LIM zinc-binding domain-containing protein (Enterococcus): antibody Fv candidates and their interface

The antibody Fv covered a patch of strands and loops on a LIM zinc-binding domain-containing protein from Enterococcus; the sequence shown may be only one domain of it. The patch was mixed in character. A small greasy strand edge lay under the heavy chain, acidic and basic residues alternated across the middle, and a charged loop faced the light chain. Structures and effects alike were computed from models and interface scores; nothing was measured in an experiment. Residues are counted sequentially along each chain, not by an antibody numbering scheme.

Target sequence: MAEERQCYGGQWKVPITPYNRRLYWPPSWIKCDCGELAKQARERKGDRLYANGRYLCNSCHREYEMVYGRNQFILVNENED

Starting antibody, the first parent sequence: VH: QVQLVQSGAEVKKPGSSVKVSCKASGGTFSIKAVSWVRQAPGQGLEWMGWIRPKYDYPNYAQKFQGRVIITADESSNTAYMELNSLKSEDTAVYYCAKSGSYRDPDGKGPSVEVMDIWGQGTMVTVSS VL: DIVLTQTPLSLPVSLGDQASISCRSSQSLLDSYGNTYLHWYLQKPGQSPKLLIYKGSNRESGVPDRFSGSGSGTDFTLKISRVEAEDLGVYFCSQGLYSNEYTFGAGTKLELK

Predicted complex (target, then binder):
Amino acid sequence: MAEERQCYGGQWKVPITPYNRRLYWPPSWIKCDCGELAKQARERKGDRLYANGRYLCNSCHREYEMVYGRNQFILVNENED
Amino acid sequence: QVQLVQSGAEVKKPGSSVKVSCKASGGTFSIKAVSWVRQAPGQGLEWMGWIRPKYDYPNYAQKFQGRVIITADESSNTAYMELNSLKSEDTAVYYCAKSGSYRDPDGKGPSVEVMDIWGQGTMVTVSS
Amino acid sequence: DIVLTQTPLSLPVSLGDQASISCRSSQSLLDSYGNTYLHWYLQKPGQSPKLLIYKGSNRESGVPDRFSGSGSGTDFTLKISRVEAEDLGVYFCSQGLYSNEYTFGAGTKLELK
């Protein structure tokens, strides 16, 4: 199932709460299952860069996708055990 | 190695619906996406949509939005594609295909998902 | 919508010939991370498509080294250095740049003269 995850924004990786969401949404980072932060990926579409709702942990290589319209994420790739 | 086995050929009348199944054997779909792709006789390939069976999270091609329903049953390792309001133009072989994730060893970006394992195809014939 | 244009649509060959198939995209298929979202499939007569080349130039496991993919951005080429009988069929390029839009080229039929 899609799960809520701790989200972070801004240059200081500020934890996002309901009270500061307007300042920091969408998250630049989310908490990965490995304990590190997964960074928001951007993809080029023509001449522009877009945030695509995908998050990548450079430590363990897990990848997540934000569920549209929710503060929830699904695991879409992970290393083999 | 995972293999995808699809349900058998179907003959349908215009206006009816068809539901094709795609079962994983030798493994599971896990967190990977399963696409549906069709091919009319003598024609090219046309992507219809995908689902991640673990999350029951479908995505549809714009052309098929409103006519196609893609579902999955994780407990049986089976994905389904239902196409409604059939017309003769829907006569085609329907394939399911599982995506794998491909990444360069030193790459820093997200993996690229590629349809790498295909089912045998299901012929659906729509005739009056 | 991203359009893939394959040329030629039919490629008559003799066994042992070198073959070259082109795929042109209406938009760049290269992302800012250096990923290429162009892939090649072979569909042999009566069979499902089979992945040959992923991410522009990488051969899938089990694909002979006589197949090579090249190109970048919008122009891509699949080459077969010496055509064998089992290489006959229809070749498709495919793109998946956006997760809600996957498209295929119209196909190139590789057939004997």

In the starting model, heavy-chain Ile31 and Tyr55 lay over the strand edge at target Leu75, and heavy-chain Arg103 and Ser111 both engaged target Glu63. Heavy-chain Glu113 paired with target Arg54. On the light chain, Tyr33 covered target Ala41 and Arg42, while Asp31 sat near target Glu43, a residue of the same charge. Each candidate below was built on the parent sequence of the moment and compared with it.

The first candidate carried heavy-chain p.Tyr55Asn and p.Pro110Phe with light-chain p.Leu97Val. Tyr55, in CDR-H2, lay against target Met1, Ile74 and Leu75 and hydrogen-bonded to the Leu75 backbone. Pro110, in CDR-H3, rested on target Ala41, and Leu97, in CDR-L3, only grazed target Arg44. Computed binding went down sharply, and the parent sequence was kept. The model gave no reliable placement, so new contacts could not be read. One likely factor is that asparagine is smaller than tyrosine and lacks its aromatic ring.

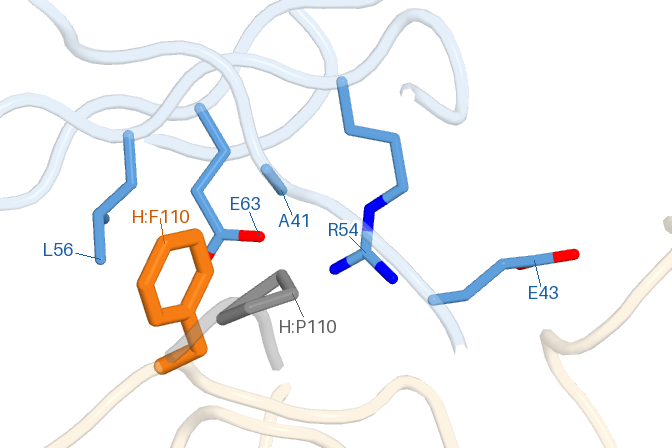
Close-up of heavy-chain p.Pro110Phe, old side chain gray and new one orange, with target Ala41, Glu43, Arg54, Leu56 and Glu63 in blue. The close-ups each come from a single predicted structure, whose polar contacts are dashed; the text follows the consensus of the predictions, so the two can differ.

Next came heavy-chain p.Ser101Glu with light-chain p.Tyr33Asp and p.Tyr98Val. Ser101, in CDR-H3, hydrogen-bonded to target Asn77. Tyr33, in CDR-L1, covered target Ala41 and Arg42 and bonded to the Arg42 backbone, while Tyr98, in CDR-L3, lay against target Lys45. The modelled interaction got much weaker, leaving the parent sequence in place. Again the new arrangement was too uncertain to read. The loss of two aromatic rings from the light-chain side probably contributed.

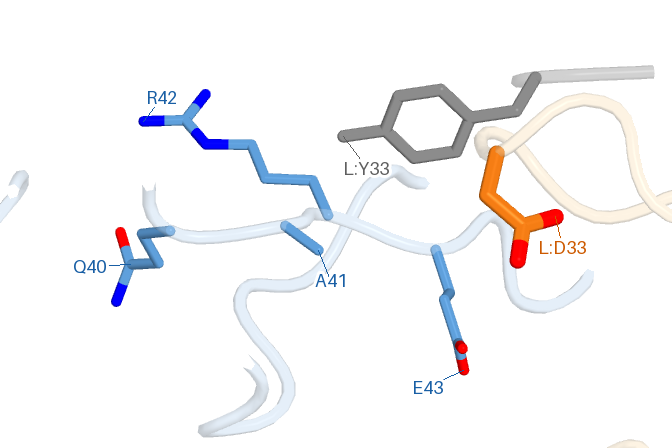
Close-up of light-chain p.Tyr33Asp, laid onto the earlier design's pose, with target Gln40, Ala41, Arg42 and Glu43.

Three heavy-chain replacements followed: p.Ile31Phe, p.Tyr55Gly and p.Arg103Gly. Ile31, in CDR-H1, nestled against target Leu75, Val76 and Asn77, and Tyr55 held the contacts already described. Arg103, in CDR-H3, hydrogen-bonded to target His61 and formed a salt bridge with target Glu63. The result was a steep computed loss of binding, and the parent sequence did not change. No dependable pose emerged. Glycine has no side chain to replace either the tyrosine ring or the arginine charge, which may account for part of the loss.

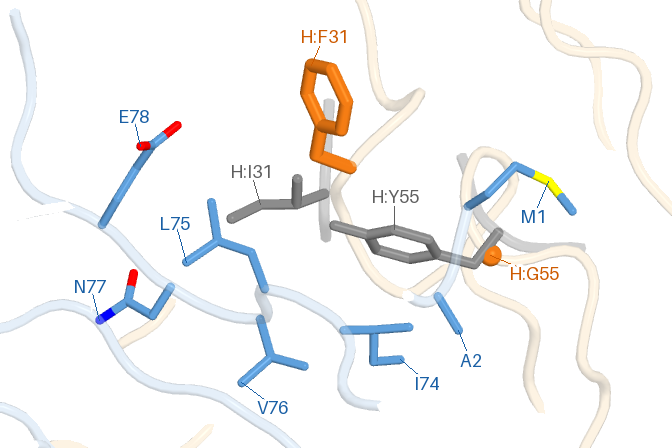
Close-up of heavy-chain p.Ile31Phe and p.Tyr55Gly, laid onto the earlier design's pose, with target Met1, Ala2, Ile74, Leu75, Val76, Asn77 and Glu78.

Another candidate paired heavy-chain p.Ser101Asn with p.Met115Leu, both in CDR-H3. Ser101 hydrogen-bonded to target Asn77; Met115 had no lasting contact with the target. Here the modelled interaction got stronger, and both replacements passed into the parent sequence. Asn101 now lay against target Asn77, while Leu115 still touched nothing. Elsewhere, light-chain Ser32 gained a hydrogen bond to the Arg42 backbone, and heavy-chain Ser111 lost its bond to Asn77. Asparagine's larger polar side chain may cover Asn77 better, though the two replacements were not separated.

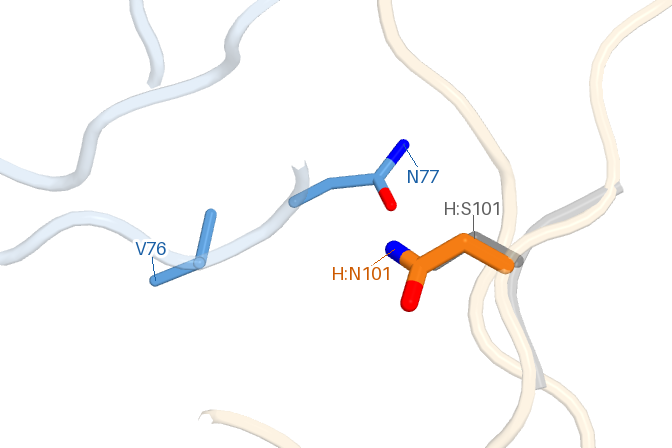
Close-up of heavy-chain p.Ser101Asn with target Val76 and Asn77.

Heavy-chain p.Lys108Glu and p.Ser111Asp were then combined with light-chain p.Ser32Thr. Lys108, in CDR-H3, skimmed target Leu56. Ser111, in the same loop, bonded to target Glu63 through both backbone and side chain, and Ser32, in CDR-L1, bonded to the Arg42 backbone. Computed binding fell heavily, so the parent sequence carried on unchanged. The contacts of the new side chains could not be trusted. Asp111 would bring a negative charge to target Glu63, a plausible source of repulsion.

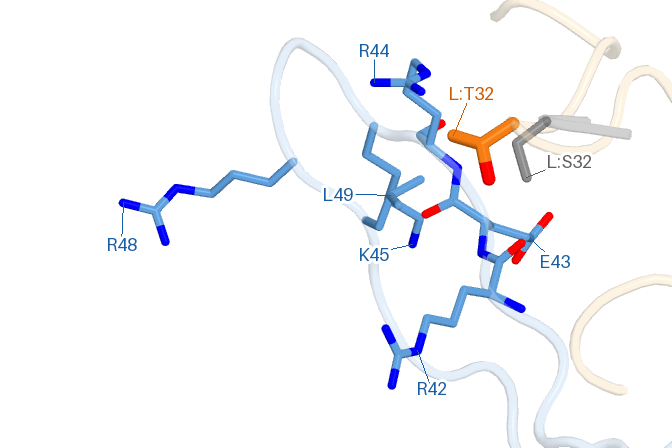
Close-up of light-chain p.Ser32Thr, laid onto the earlier design's pose, with target Arg42, Glu43, Arg44, Lys45, Arg48 and Leu49.

Heavy-chain p.Gly100Ser was tried with light-chain p.Asp31Thr and p.Leu97Phe. Neither Gly100, in CDR-H3, nor Asp31, in CDR-L1, had a lasting contact in the current model, and Leu97 just brushed target Glu43. Computed binding went up, and all three replacements joined the parent sequence. Thr31 hydrogen-bonded to target Glu43 and lay against Glu43, Arg44 and Lys45. Phe97 had only a light touch on target Tyr50, and Ser100 had no lasting contact. Removing a negative charge beside Glu43 probably helped, but the share of each replacement is unknown.

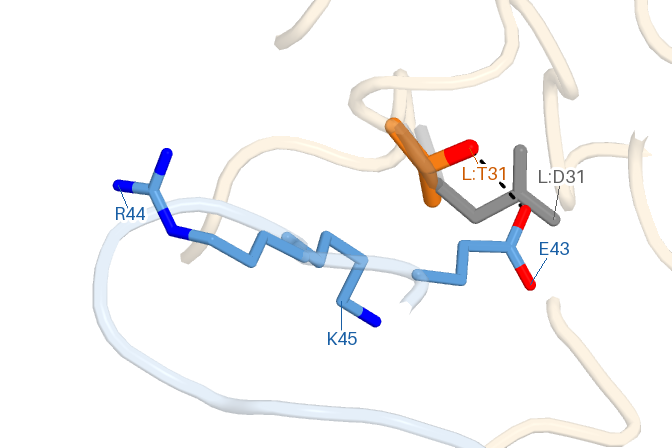
Close-up of light-chain p.Asp31Thr with target Glu43, Arg44 and Lys45.

The following candidate held heavy-chain p.Ser100Ile and p.Gly109Ser with light-chain p.Leu29Asn. These positions did little at the interface: Ser100 touched nothing lastingly, Gly109 grazed target Leu56, and Leu29, in CDR-L1, grazed target Lys45. Even so, the modelled interaction weakened greatly, and the parent sequence stood. No trustworthy pose was obtained, and the earlier contacts do not explain the size of the drop.

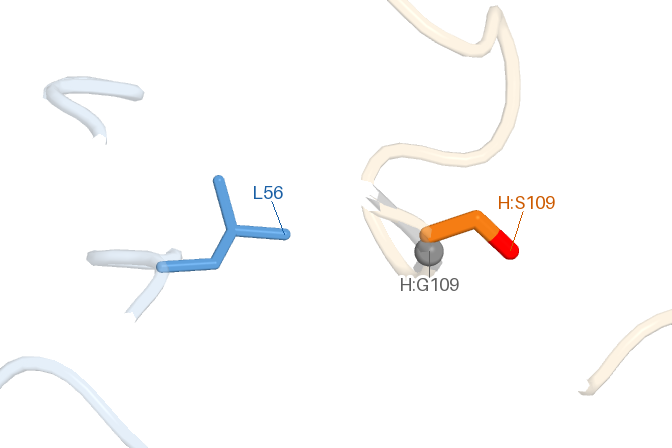
Close-up of heavy-chain p.Gly109Ser with target Leu56.

Two CDR-H3 replacements, heavy-chain p.Ser111Asp and p.Glu113Lys, came as a pair. Ser111 held target Glu63 through backbone and side chain, and Glu113 made a salt bridge with target Arg54. Binding was computed to be far weaker, and the parent sequence was retained. The model did not settle on a placement. Both replacements would set like charges face to face, acid by Glu63 and base by Arg54, which is a reasonable explanation.

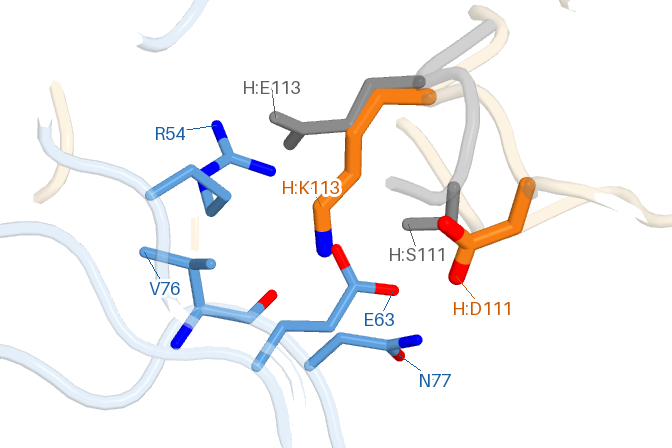
Close-up of heavy-chain p.Glu113Lys and p.Ser111Asp, laid onto the earlier design's pose, with target Arg54, Glu63, Val76 and Asn77.

Heavy-chain p.Asn101Pro and p.Asp116Ala were joined by light-chain p.Thr31Asp. Asn101 lay against target Asn77, Asp116, in CDR-H3, touched nothing, and Thr31 was bonded to target Glu43 and lay along Arg44 and Lys45. A large drop in computed binding followed, with no change to the parent sequence. Pro101 still rested on Asn77 and Ala116 remained free of the target, but Asp31 lost every lasting contact. Repulsion between Asp31 and Glu43 may be part of the cause.

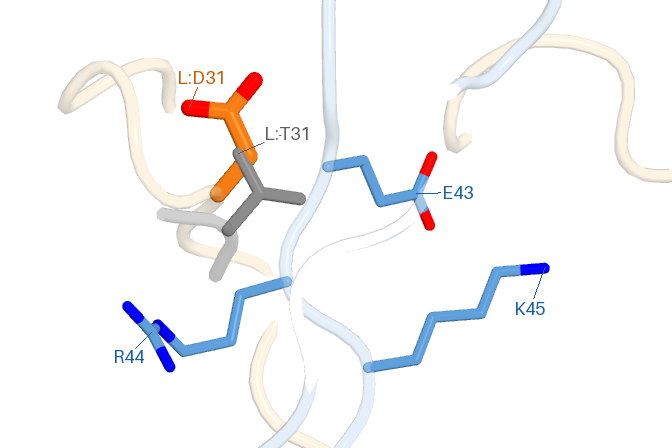
Close-up of light-chain p.Thr31Asp with target Glu43, Arg44 and Lys45.

Next, heavy-chain p.Arg103Gln, p.Lys108Leu and p.Pro110Ser were changed together, all in CDR-H3. Arg103 bonded to and lay against target His61, Lys108 grazed target Leu56, and Pro110 covered target Ala41, Glu43 and Leu56. The modelled interaction became far weaker; the parent sequence remained. Gln103 made only fleeting contacts and Leu108 none that lasted. Ser110 moved to target Asn52 and Arg54, and light-chain Thr31 lost its bond to Glu43. Serine is smaller and more polar than proline, so the lost cover over Ala41 and Leu56 may have mattered.

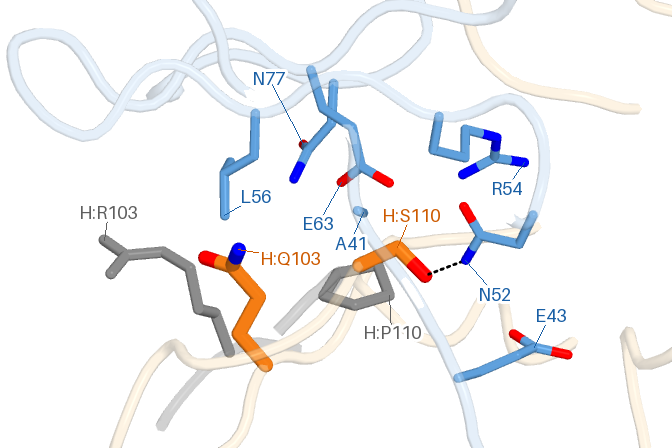
Close-up of heavy-chain p.Pro110Ser and p.Arg103Gln with target Ala41, Glu43, Asn52, Arg54, Leu56, Glu63 and Asn77.

A further heavy-chain set comprised p.Ile31Lys, p.Arg103Ser and p.Pro110Ser. Ile31 lay on target Leu75, Val76 and Asn77; Arg103 and Pro110 had the same partners as in the previous candidate. Computed binding dropped a long way, and the parent sequence was not altered. The new contacts were not resolved with any confidence. Lysine's charge is poorly suited to the greasy surface of Leu75 and Val76, which may be one reason.

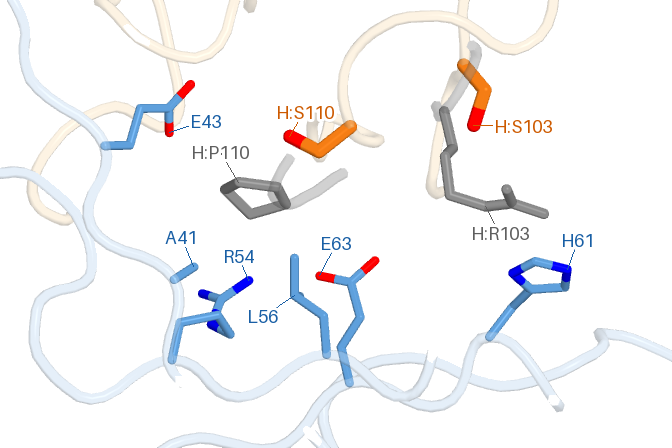
Close-up of heavy-chain p.Pro110Ser and p.Arg103Ser, laid onto the earlier design's pose, with target Ala41, Glu43, Arg54, Leu56, His61 and Glu63.

Heavy-chain p.Tyr57Trp and p.Arg103Gln then appeared with light-chain p.Thr31Asp. Tyr57, in CDR-H2, lay against target Val67 and Ile74, Arg103 engaged target His61, and Thr31 engaged target Glu43, Arg44 and Lys45. The predicted interaction weakened severely, so the parent sequence held. The whole pose shifted: Trp57 and Gln103 had no lasting contact, and Asp31 ended near Glu43. That pairing of like charges probably added to the loss, but the shift prevents any single assignment.

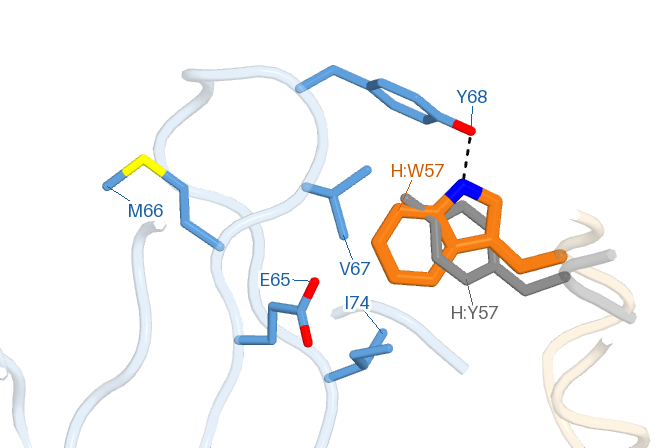
Close-up of heavy-chain p.Tyr57Trp with target Glu65, Met66, Val67, Tyr68 and Ile74.

Heavy-chain p.Gly107Met and p.Asp116Ala were tested with light-chain p.Ser28Thr. Gly107 and Asp116, both in CDR-H3, had no lasting contact, and Ser28, in CDR-L1, grazed target Lys45. The modelled interaction grew stronger, and the three replacements entered the parent sequence. Met107 now lay against target His61, Thr28 rested on Lys45, and Arg103 bonded to the His61 backbone; Ala116 still touched nothing. The extra side-chain bulk of methionine and threonine plausibly filled space, though their effects were not separated.

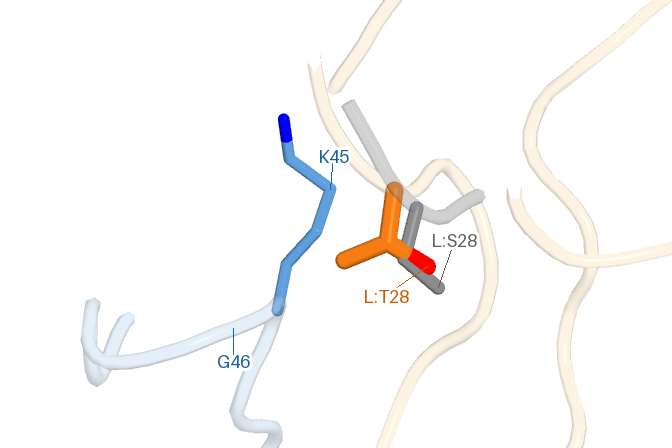
Close-up of light-chain p.Ser28Thr with target Lys45 and Gly46.

Heavy-chain p.Pro110Ile was combined with light-chain p.Thr31Asp and p.Phe97Leu. Pro110 now covered target Ala41, Glu43, Arg54 and Leu56. Thr31 bonded to Glu43 and lay against Lys45, while Phe97 had come to rest on target Glu43, Lys45 and Tyr50. Computed binding went down, clearly but less steeply than in the earlier losses, and the parent sequence stayed. Ile110 kept Ala41 and added Arg42, but lost the rest; Asp31 and Leu97 made only slight contact. Leucine's lack of an aromatic ring may explain some of the lost cover.

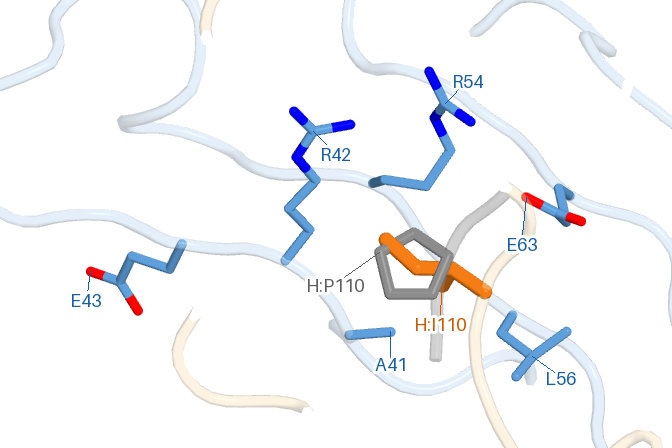
Close-up of heavy-chain p.Pro110Ile with target Ala41, Arg42, Glu43, Arg54, Leu56 and Glu63.

Heavy-chain p.Pro110Tyr came with light-chain p.Thr28Ser and p.Thr31Asp. Pro110 and Thr31 had the contacts just given, and Thr28 lay on target Lys45. The outcome was a much weaker modelled interaction and an unchanged parent sequence. Tyr110 reached only Ala41, Ser28 let go of Lys45, and Asp31 barely met Glu43. Light-chain Ser32 also lost its bonds to the Arg44 backbone. Serine is smaller than threonine, which may explain the lost contact at Lys45.

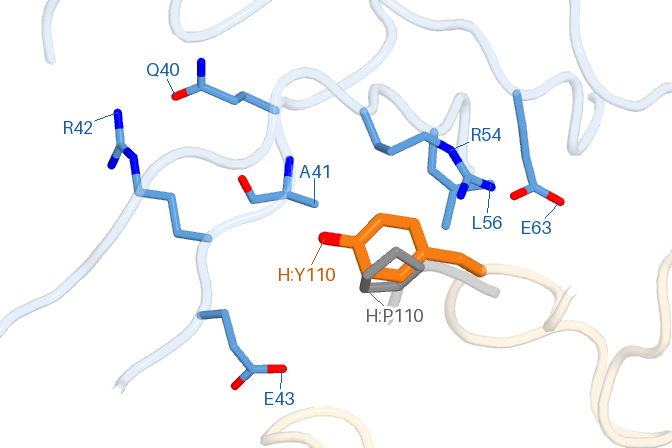
Close-up of heavy-chain p.Pro110Tyr with target Gln40, Ala41, Arg42, Glu43, Arg54, Leu56 and Glu63.

Heavy-chain p.Arg103Pro and light-chain p.Tyr33Asp formed another pair. Arg103 bonded to the His61 backbone and made a salt bridge with target Glu63; Tyr33 lay against target Ala41 and Glu43. Computed binding sank markedly, and the parent sequence was preserved. Pro103 had no lasting contact, Asp33 sat near Glu43, and light-chain Thr31 lost its bond to that residue. The charges offer a likely reason: one favorable pairing was gone and one unfavorable pairing had appeared.

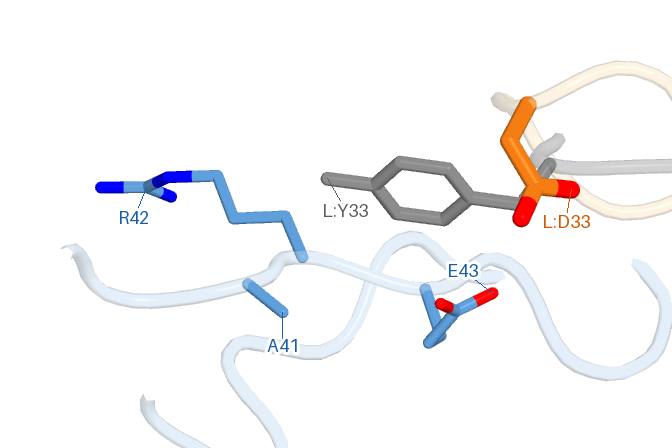
Close-up of light-chain p.Tyr33Asp with target Ala41, Arg42 and Glu43.

Heavy-chain p.Tyr55Trp, p.Met107His and p.Ser111Glu made up the next candidate. Tyr55 lay on target Met1 and Ile74 and bonded to the Leu75 backbone, Met107 covered target His61, and Ser111 held target Glu63. Once more the modelled interaction became far weaker, and the parent sequence was unaffected. The new side chains could not be placed reliably. Glu111 beside Glu63 would pair two negative charges, a probable contributor.

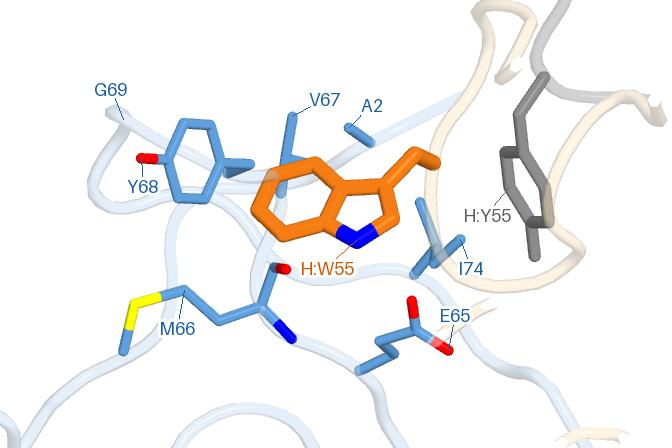
Close-up of heavy-chain p.Tyr55Trp, laid onto the earlier design's pose, with target Ala2, Glu65, Met66, Val67, Tyr68, Gly69 and Ile74.

The best design overall was the one that added heavy-chain Met107 and Ala116 and light-chain Thr28 to the earlier gains. Its computed binding was far better than that of the starting antibody.

Best design: VH: QVQLVQSGAEVKKPGSSVKVSCKASGGTFSIKAVSWVRQAPGQGLEWMGWIRPKYDYPNYAQKFQGRVIITADESSNTAYMELNSLKSEDTAVYYCAKSSNYRDPDMKGPSVEVLAIWGQGTMVTVSS VL: DIVLTQTPLSLPVSLGDQASISCRSSQTLLTSYGNTYLHWYLQKPGQSPKLLIYKGSNRESGVPDRFSGSGSGTDFTLKISRVEAEDLGVYFCSQGFYSNEYTFGAGTKLELK

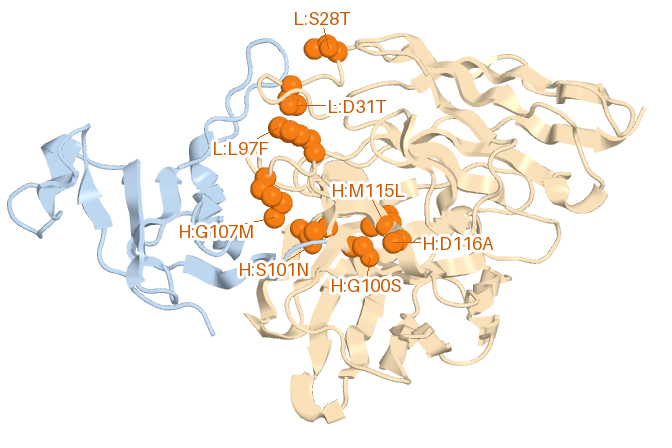
The whole final complex, target pale blue and binder pale orange, with the side chains that differ from the start shown as orange spheres.

The predictions favor a binder that matches this target's mixed surface piece by piece. At the strand edge, they favor greasy heavy-chain Ile31 and aromatic Tyr55 and Tyr57 over target Met1, Val67, Ile74, Leu75 and Val76. Every replacement tried at these three positions was in a losing group, including the larger aromatic tryptophan at 55 and 57. Beside target Asn77, the modest polar Asn101 is favored.

Around target His61 and Glu63, they favor heavy-chain Arg103 for its positive charge, Met107 for cover, and small, uncharged Ser111. Aspartate or glutamate at 111 always accompanied a large loss, as did every uncharged residue tried at 103. Heavy-chain Glu113 suits target Arg54. Compact Pro110 is favored over the phenylalanine, tyrosine, isoleucine and serine that were tried.

The light chain needs uncharged or aromatic side chains around target Glu43 and Lys45: Thr28, Thr31, Ser32, Tyr33, Phe97 and Tyr98. Above all, the predictions disfavor new acids near Glu43 or Glu63. Aspartate at light-chain 31 or 33 appeared only in candidates that lost ground, apart from the Asp31 already present at the start. These lessons remain tentative, because replacements were always made in groups and none was tested alone.